# Fitting a nanobody to phosphoribosyl-ATP pyrophosphatase

This site on phosphoribosyl-ATP pyrophosphatase from Gammaproteobacteria poses a problem of mixed chemistry. Its helices and an adjoining loop present acidic, basic and aromatic side chains, so a binder must cover nonpolar surface while finding partners for the charges it shields from water.

Target sequence: MSETGLEYLLELQDTIESRRNASTERSYTAQLFAAGSSRIAQKVGEEGVEVAIAAAQGDRPRLKAEAADLLYHLLVLLRSQELSLEDVVTELAQRRR

Starting nanobody: EVQLVESGGGLVKPGGSLRLSCAASGRTFSRLTIAWFRQAPGKEREFVSAISDIDMPTYADSVKGRFTISRDNAKNSLYLQMNSLRAEDTAVYYCAASVHFVEYFEEENFDYWGQGTLVTVSS

Computed backbone of the complex, before any changes:
């Protein structure tokens, strides 16, 4: 499996789904699903703010790390709402200009 | 950068209680995943308890029901209340933190560590 290609995001989405019913004793992702969509959405907002702060500060290593955190939580939020990365990509593709 | 300082270790009799503290500085405390690990003489360091960055606590099976983890964001402090202490709880206790989410609470996933505080449970 490639862990450095963009196809990894699709693999990660599948991994996130597999963690939905994992033990909250050992899985952060299971904790997110157990906490519910509102709490997951709060995390997405928090990570988005951290991305913006890192960008404003010119802190490229932190920006990369916070963007990764944002992407992860966004995928969890989508799955919590029965949406997929594919749905989002379809939406973006429909906005061709 | 995160700096962590443990305190509250000491000598206690079996069945007794002790409260450990970990003072954190640097990054915003409420956003940390923060945990307690311990290392007994001659053994590998092992997970004790953690609070995720969504404030959900987790405990190792060996301490469930006896230990309670908590944090006070106003004081930038993590606590471990240890009740019903046993001889096998004797160890150096370490506070550890990550500035990013941690999927599994394993030693390798924590970047910042305190110096440790010794807890001795003996008659």
């Amino acid at each position: 499996m490639s862990e450095t290609g963009l196809e990894y995001l699709l693999e990660l989405q599948d991994t996130i789904e597999s963690r939905r019913n994992a033990s909250t004793e050992r899985s952060y992702t299971a904790q997110l699903f157990a906490a519910g969509s509102s709490r997951i959405a709060q995390k997405v907002g928090e990570e988005g703010v951290e991305v913006a702060i890192a960008a404003a500060q010119g802190d490229r290593p932190r920006l990369k790390a916070e963007a990764a955190d944002l992407l992860y939580h966004l995928l969890v939020l989508l799955r919590s709402q029965e949406l997929s990365l594919e749905d989002v990509v379809t939406e973006l593709a429909q906005r061709r200009r | 950068e995160v700096q962590l300082v443990e305190s509250g270790g000491g000598l206690v009799k079996p069945g007794g209680s002790l409260r450990l503290s970990c003072a954190a500085s640097g990054r915003t405390f409420s956003r940390l995943t923060i945990a307690w690990f311990r290392q007994a003489p001659g053994k590998e360091r092992e997970f004790v308890s953690a609070i995720s960055d969504i404030d959900m606590p987790t405990y190792a099976d060996s301490v469930k029901g006896r230990f309670t983890i908590s944090r006070d964001n106003a004081k930038n402090s993590l606590y471990l209340q240890m009740n019903s202490l046993r001889a096998e709880d004797t160890a150096v206790y370490y506070c550890a933190a990550s500035v990013h989410f941690v999927e599994y609470f394993e030693e390798e996933n924590f970047d910042y560590w305190g110096q440790g505080t010794l807890v001795t449970v003996s008659s």

Every structure and binding outcome here comes from computation, not experiment. Residues are numbered sequentially along each chain, without an antibody numbering scheme. All substitutions are in the binder, and each mutant is built on and compared with the incumbent, the best design so far.

## 1. Positions 27 and 103

This mutant has tyrosine in place of Arg27 and tryptophan in place of Glu103. The old residues form salt bridges with target Glu66 and Arg19 respectively, and Glu103 also hydrogen-bonds to target Ser27, Tyr28 and Thr29. The pair is predicted to weaken binding. Trp103 finds new packing, including target Leu12 and Tyr72, but that probably cannot repay the lost polar network.

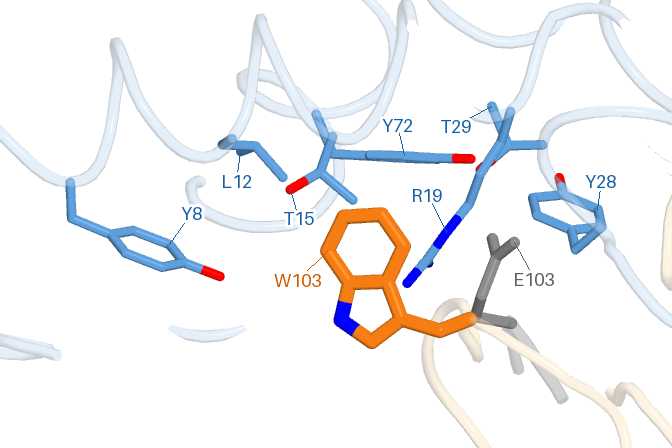
Tryptophan (orange) in place of Glu103 (gray), with target residues including Leu12, Arg19 and Tyr72 in blue. These views use one predicted model apiece and draw its polar contacts as dashes; some don't hold up in repeat predictions, and the text doesn't count them.

## 2. Positions 27 and 53

Glycine goes in place of Arg27, the partner of target Glu66, and tyrosine in place of Asp53, which bonds to target Tyr28 and Lys43. Predicted binding is essentially unchanged, so the incumbent stays. Both salt bridges disappear, but Tyr53 packs broadly and hydrogen-bonds to target Glu47, which may compensate.

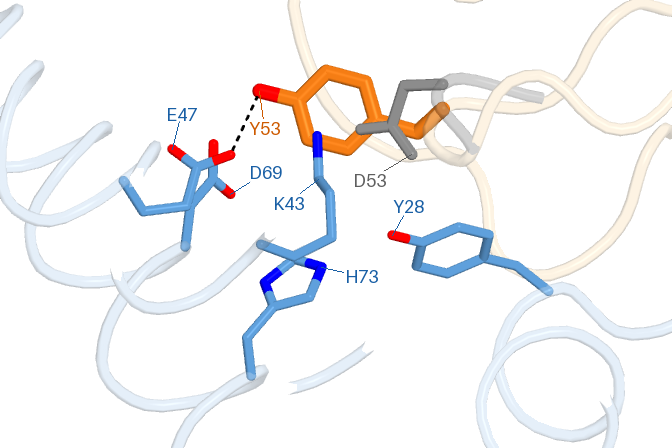
Tyrosine in place of Asp53, with target Tyr28, Lys43 and Glu47.

## 3. Positions 100, 102 and 108

Here tyrosine stands in place of His100, threonine in place of Val102 and serine in place of Glu108. Only His100 has substantial contacts, lying against target Ala65 and hydrogen-bonding to target Asp69. The mutant is predicted to weaken binding. Tyr100 packs without that bond, and binder Arg27 loses its salt bridge. Either loss could contribute.

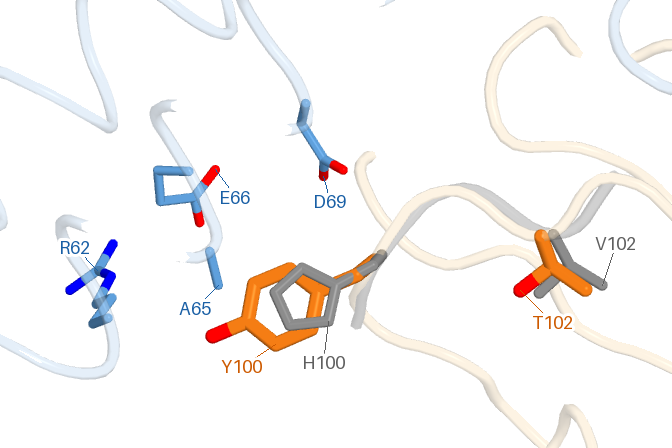
Tyrosine in place of His100 and threonine in place of Val102, with target Ala65, Glu66 and Asp69.

## 4. Positions 56, 98 and 101

The substitutions are phenylalanine in place of Met56, arginine in place of Ser98 and tyrosine in place of Phe101. Met56 touches target Gln31, Ser98 has no steady partner, and Phe101 meets target Tyr28, Tyr72 and His73. Together they are predicted to strengthen binding, and all three carry forward.

Phe56 extends onto target Thr24, Ala34 and Ala35. Tyr101 stays against both target tyrosines and gains a backbone hydrogen bond to target Asp69. Both gains plausibly help, though their effects cannot be separated.

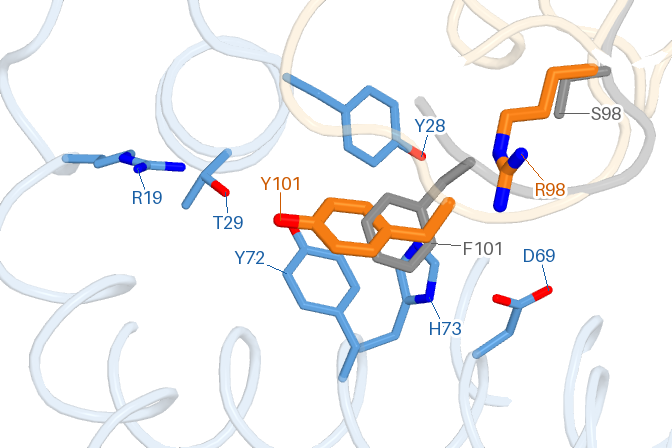
Tyrosine in place of Phe101 and arginine in place of Ser98, with target Tyr28, Asp69 and Tyr72.

## 5. Positions 58, 100, 101 and 104

This mutant puts histidine in place of Thr58, arginine in place of His100, tryptophan in place of Tyr101 and serine in place of Tyr104. Their main target partners are, in order, Glu25, Asp69, the two tyrosines and Arg19. It is predicted to weaken binding sharply. Trp101 remains well engaged, so the likelier costs are Arg100 scarcely reaching target Asp69 and Ser104 losing contact.

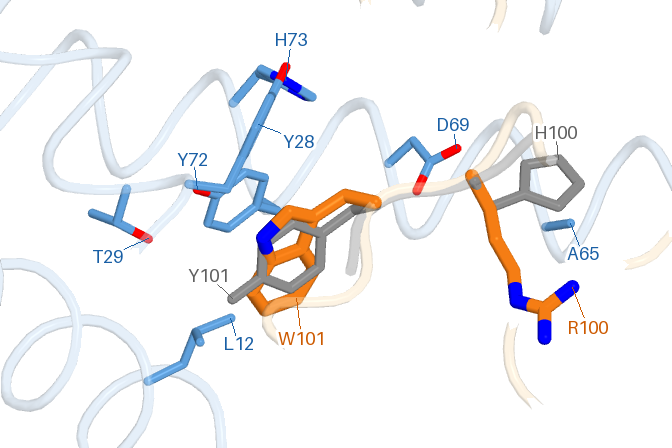
Tryptophan in place of Tyr101 and arginine in place of His100, with target Tyr28, Asp69 and Tyr72.

## 6. Positions 58 and 101

Tyrosine goes in place of Thr58, beside target Glu25, and phenylalanine in place of Tyr101, which bonds to target Asp69. A large weakening of binding is predicted. Tyr58 adds contact with target Gln31, while Phe101 loses the backbone bond. That loss or the bulk at 58 may matter, but the contacts hardly explain so large a drop.

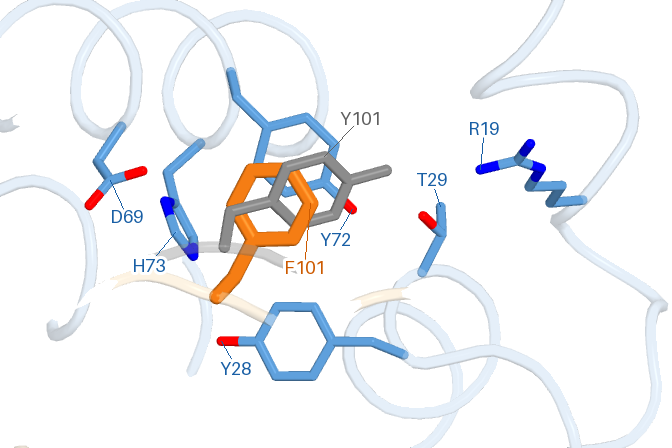
Phenylalanine in place of Tyr101, with target Tyr28, Asp69 and Tyr72.

## 7. Positions 31 and 101

Glutamine in place of Arg31 accompanies phenylalanine in place of Tyr101. Arg31 forms salt bridges with target Glu47, Glu50 and Glu66, while Tyr101 bonds to target Asp69. The combination is predicted to weaken binding. Gln31 manages only a hydrogen bond to target Glu50, and Phe101 again lacks the backbone bond. Removing the acidic cluster's countercharge is a likely cost.

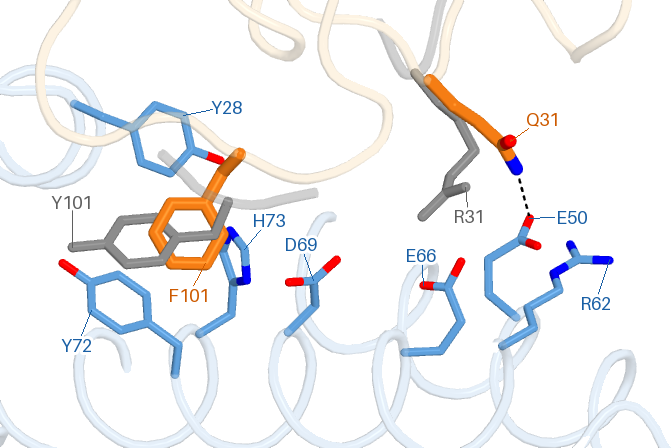
Phenylalanine in place of Tyr101 and glutamine in place of Arg31, with target Glu50, Glu66 and Asp69.

## 8. Positions 56, 59, 100 and 104

Next come tyrosine in place of Phe56, tryptophan in place of Tyr59, asparagine in place of His100 and arginine in place of Tyr104. On the target, the old residues respectively cover the Gln31 patch, graze Glu25, bond to Asp69 and bond to Arg19. The set is predicted to weaken binding. Asn100 still hydrogen-bonds, but Tyr56 loses target Ala35, and Arg104 sits near target Arg19, where repulsion is plausible.

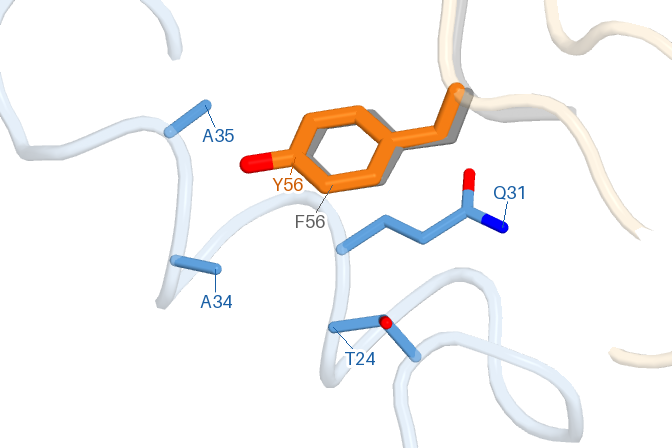
Tyrosine in place of Phe56, with target Thr24, Gln31, Ala34 and Ala35.

## 9. Positions 27 and 53

Aspartate goes in place of Arg27, now merely near target Arg62, and leucine in place of Asp53, which bonds to target Tyr28 and Lys43. Binding is predicted to weaken. Asp27 has no lasting contact, and Leu53 only rests against target Tyr28. Unlike the earlier tyrosine, leucine offers no replacement polar bond, which may explain the different result.

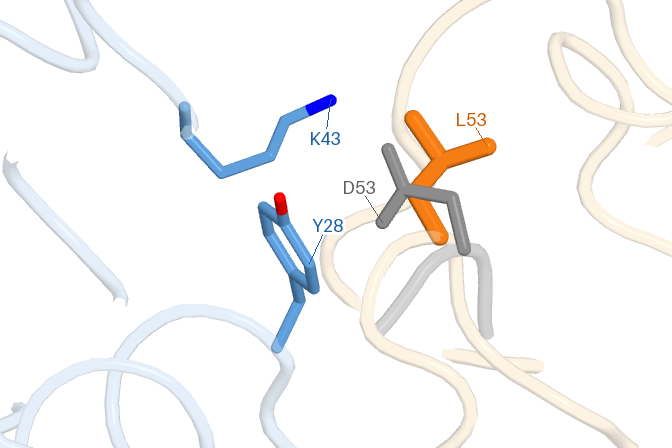
Leucine in place of Asp53, with target Tyr28 and Lys43.

## 10. Positions 56, 100, 101 and 105

This mutant carries methionine in place of Phe56, glycine in place of His100, phenylalanine in place of Tyr101 and leucine in place of Phe105. Phe56 covers target Gln31, which Phe105 only brushes, and the other two bond to target Asp69. It is predicted to weaken binding. Met56 covers less surface and both bonds to target Asp69 vanish, the latter probably the greater loss.

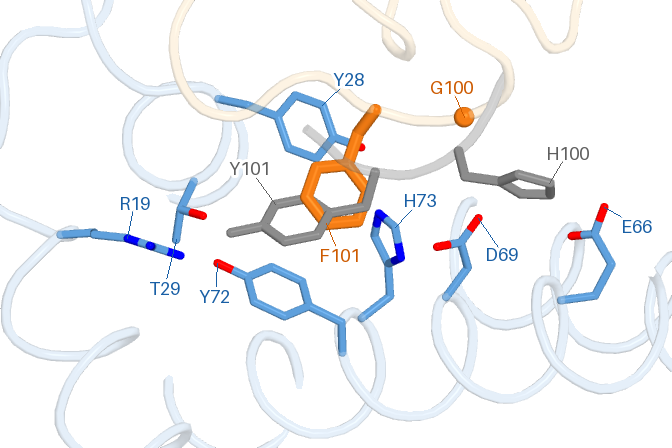
Phenylalanine in place of Tyr101 and glycine in place of His100, with target Tyr28, Asp69 and His73.

## 11. Positions 52 and 100

Tyrosine sits in place of Ser52, which contacts target Tyr28 and Gln31, and glutamate in place of His100, the partner of target Asp69. These are predicted to weaken binding severely. No reliable binding geometry emerges, so crowding at 52 and repulsion between acids at 100 remain guesses.

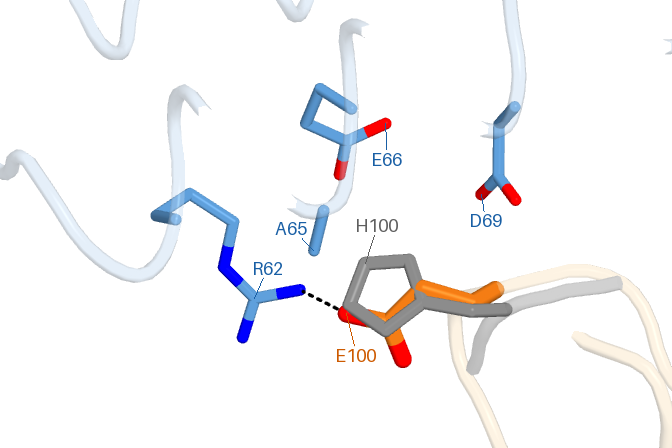
Glutamate in place of His100, with target Ala65, Glu66 and Asp69.

## 12. Positions 52, 54, 56 and 101

Here we have isoleucine in place of Ser52, tyrosine in place of Ile54, tryptophan in place of Phe56 and phenylalanine in place of Tyr101. The first three old residues share target Gln31, Ile54 also spans target Tyr28, Leu32, Arg39 and Lys43, and Tyr101 bonds to target Asp69. Binding is predicted to weaken greatly. Tyr54 has no steady partner, and Ile52, Phe101 and binder Asp53 lose hydrogen bonds, suggesting that CDR2 cannot accommodate this much bulk.

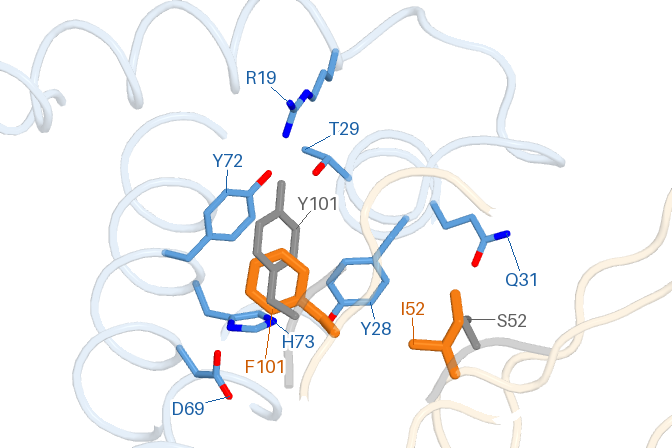
Phenylalanine in place of Tyr101 and isoleucine in place of Ser52, with target Tyr28, Gln31 and Asp69.

## 13. Positions 34 and 102

Leucine goes in place of Ile34, which has no regular target contact, and arginine in place of Val102, which grazes target Tyr28. The pair is predicted to strengthen binding and joins the incumbent. Neither residue gains a contact, although binder Phe105 now settles against target Tyr28. An indirect effect on loop shape is possible, but the cause is unclear.

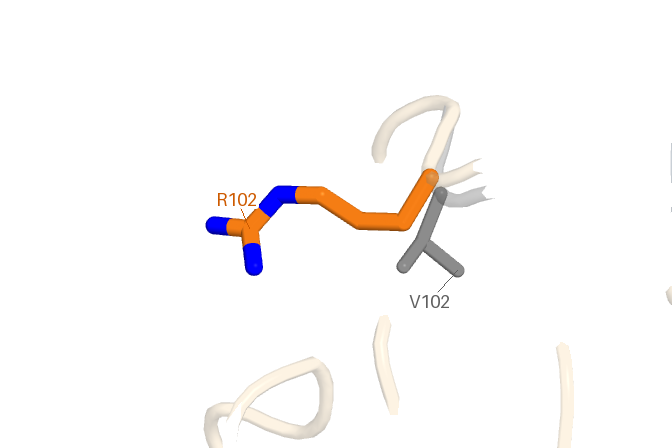
Arginine in place of Val102, with no target residue close enough to draw.

## 14. Positions 56, 58, 106 and 109

The substitutions are methionine in place of Phe56, serine in place of Thr58, glycine in place of Glu106 and aspartate in place of Asn109. Phe56 covers the target's Gln31 patch, Thr58 touches target Glu25, and the others lack steady contacts. This mutant is predicted to strengthen binding and becomes the incumbent.

Ser58 hydrogen-bonds to target Gln31 and to the backbone of target Thr24 and Glu25. These bonds may outweigh the smaller footprint of Met56, though the two CDR3 substitutions could also contribute.

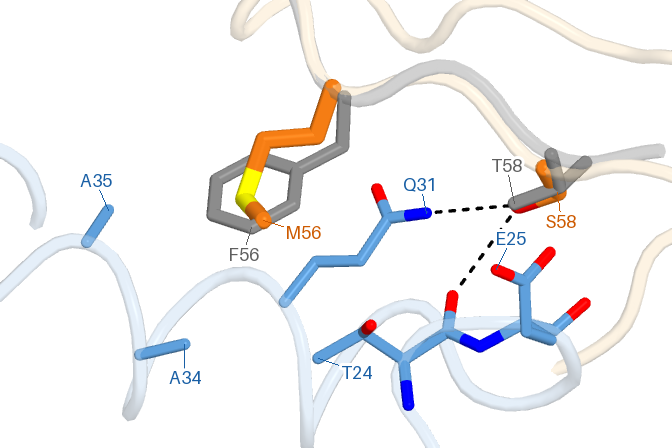
Methionine in place of Phe56 and serine in place of Thr58, with target Thr24, Glu25 and Gln31.

## 15. Positions 54 and 56

Alanine stands in place of Ile54, which lies across target Gln31, Leu32, Arg39 and Lys43, and valine in place of Met56, which touches target Thr24 and Gln31. The change is predicted to weaken binding. Ala54 hardly reaches the surface and Val56 keeps only target Gln31, so lost packing is the likely reason.

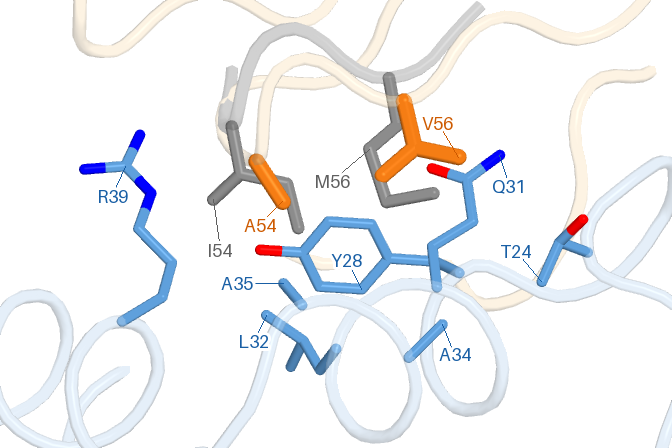
Alanine in place of Ile54 and valine in place of Met56, with target Gln31, Leu32 and Arg39.

## 16. Positions 52, 53, 54 and 103

This mutant has glycine in place of Ser52, asparagine in place of Asp53, threonine in place of Ile54 and isoleucine in place of Glu103. Their target partners include Gln31, Lys43, Arg39 and Arg19 respectively. It is predicted to weaken binding drastically. The complex cannot be modelled with confidence, though removing two salt-bridging acids is a plausible cause.

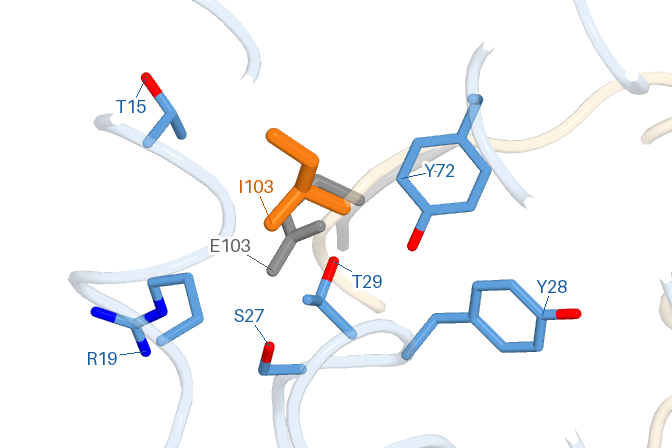
Isoleucine in place of Glu103, with target Arg19, Ser27 and Thr29.

## 17. Positions 58, 100, 101 and 102

Threonine goes in place of Ser58, glycine in place of His100, phenylalanine in place of Tyr101 and alanine in place of Arg102. Ser58 bonds to the target loop, the next two bond to target Asp69, and Arg102 skims target Tyr28. Much weaker binding is predicted. Thr58 misses the loop backbone and both bonds to target Asp69 disappear, probably loosening two anchors at once.

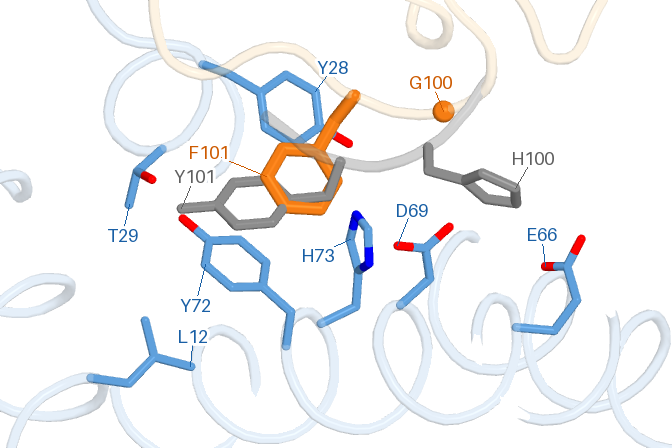
Phenylalanine in place of Tyr101 and glycine in place of His100, with target Tyr28, Asp69 and Tyr72.

## 18. Positions 53, 56, 102 and 104

Here glutamate is in place of Asp53, leucine in place of Met56, threonine in place of Arg102 and glutamate in place of Tyr104. On the target, Asp53 bonds to Tyr28 and Lys43, Met56 touches Thr24 and Gln31, Arg102 grazes Tyr28, and Tyr104 bonds to Arg19. The mutant is predicted to weaken binding. Glu53 keeps its salt bridge and Glu104 gains one with target Arg19. Losing the hydrogen bond from 53 to target Tyr28 and the packing of 56 against target Thr24 may outweigh that gain.

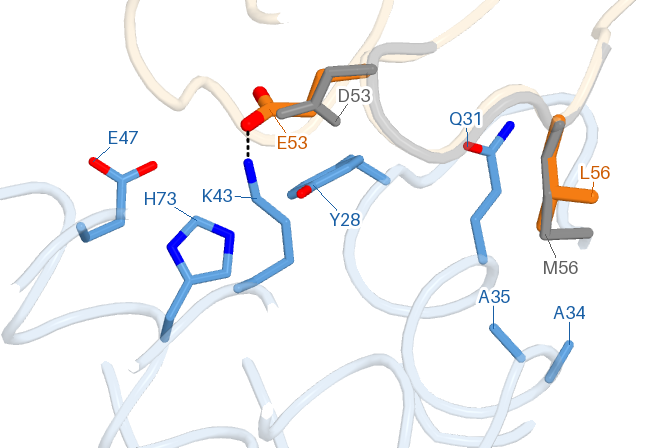
Glutamate in place of Asp53 and leucine in place of Met56, with target Tyr28, Gln31 and Lys43.

## What the predictions favor

The best design is mutant 14, predicted to bind far more strongly than the start, with a confidently modelled interface. Its new residues are Leu34, Ser58, Arg98, Tyr101, Arg102, Gly106 and Asp109.

Final nanobody: EVQLVESGGGLVKPGGSLRLSCAASGRTFSRLTLAWFRQAPGKEREFVSAISDIDMPSYADSVKGRFTISRDNAKNSLYLQMNSLRAEDTAVYYCAARVHYREYFGEEDFDYWGQGTLVTVSS

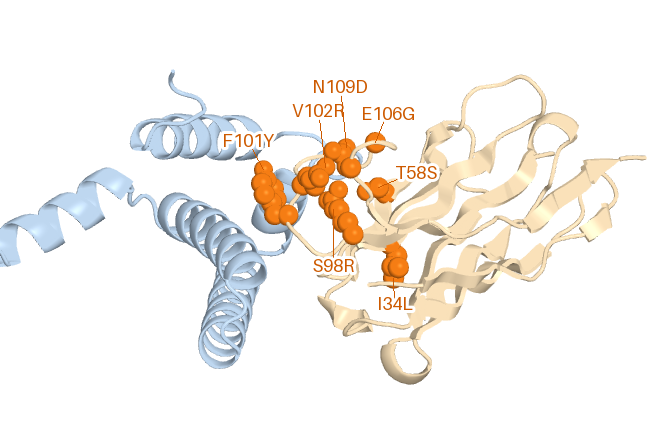
The final complex, with the target pale blue, the binder pale orange and side chains that differ from the start as orange spheres.

The predictions favor locally matched charges: binder Arg31 at the target's glutamate cluster, and binder Asp53, Asp55 and Glu103 opposite target Lys43, Arg39 and Arg19. They also favor binder His100 and Tyr101 bonding to target Asp69, with the Tyr101 ring against target Tyr28 and Tyr72, and binder Tyr104 bonding to target Arg19. In CDR2, they prefer small hydrogen-bonding serines at 52 and 58, a medium aliphatic side chain at 54, and methionine or phenylalanine at 56.

They disfavor crowding 52 and 54, trimming 54 to alanine, putting a positive charge beside target Arg19, and trading polar bonds for packing alone. Every mutant that replaces His100 or Tyr101 is predicted to weaken binding. Because substitutions always come in groups, these preferences are inferences from combinations.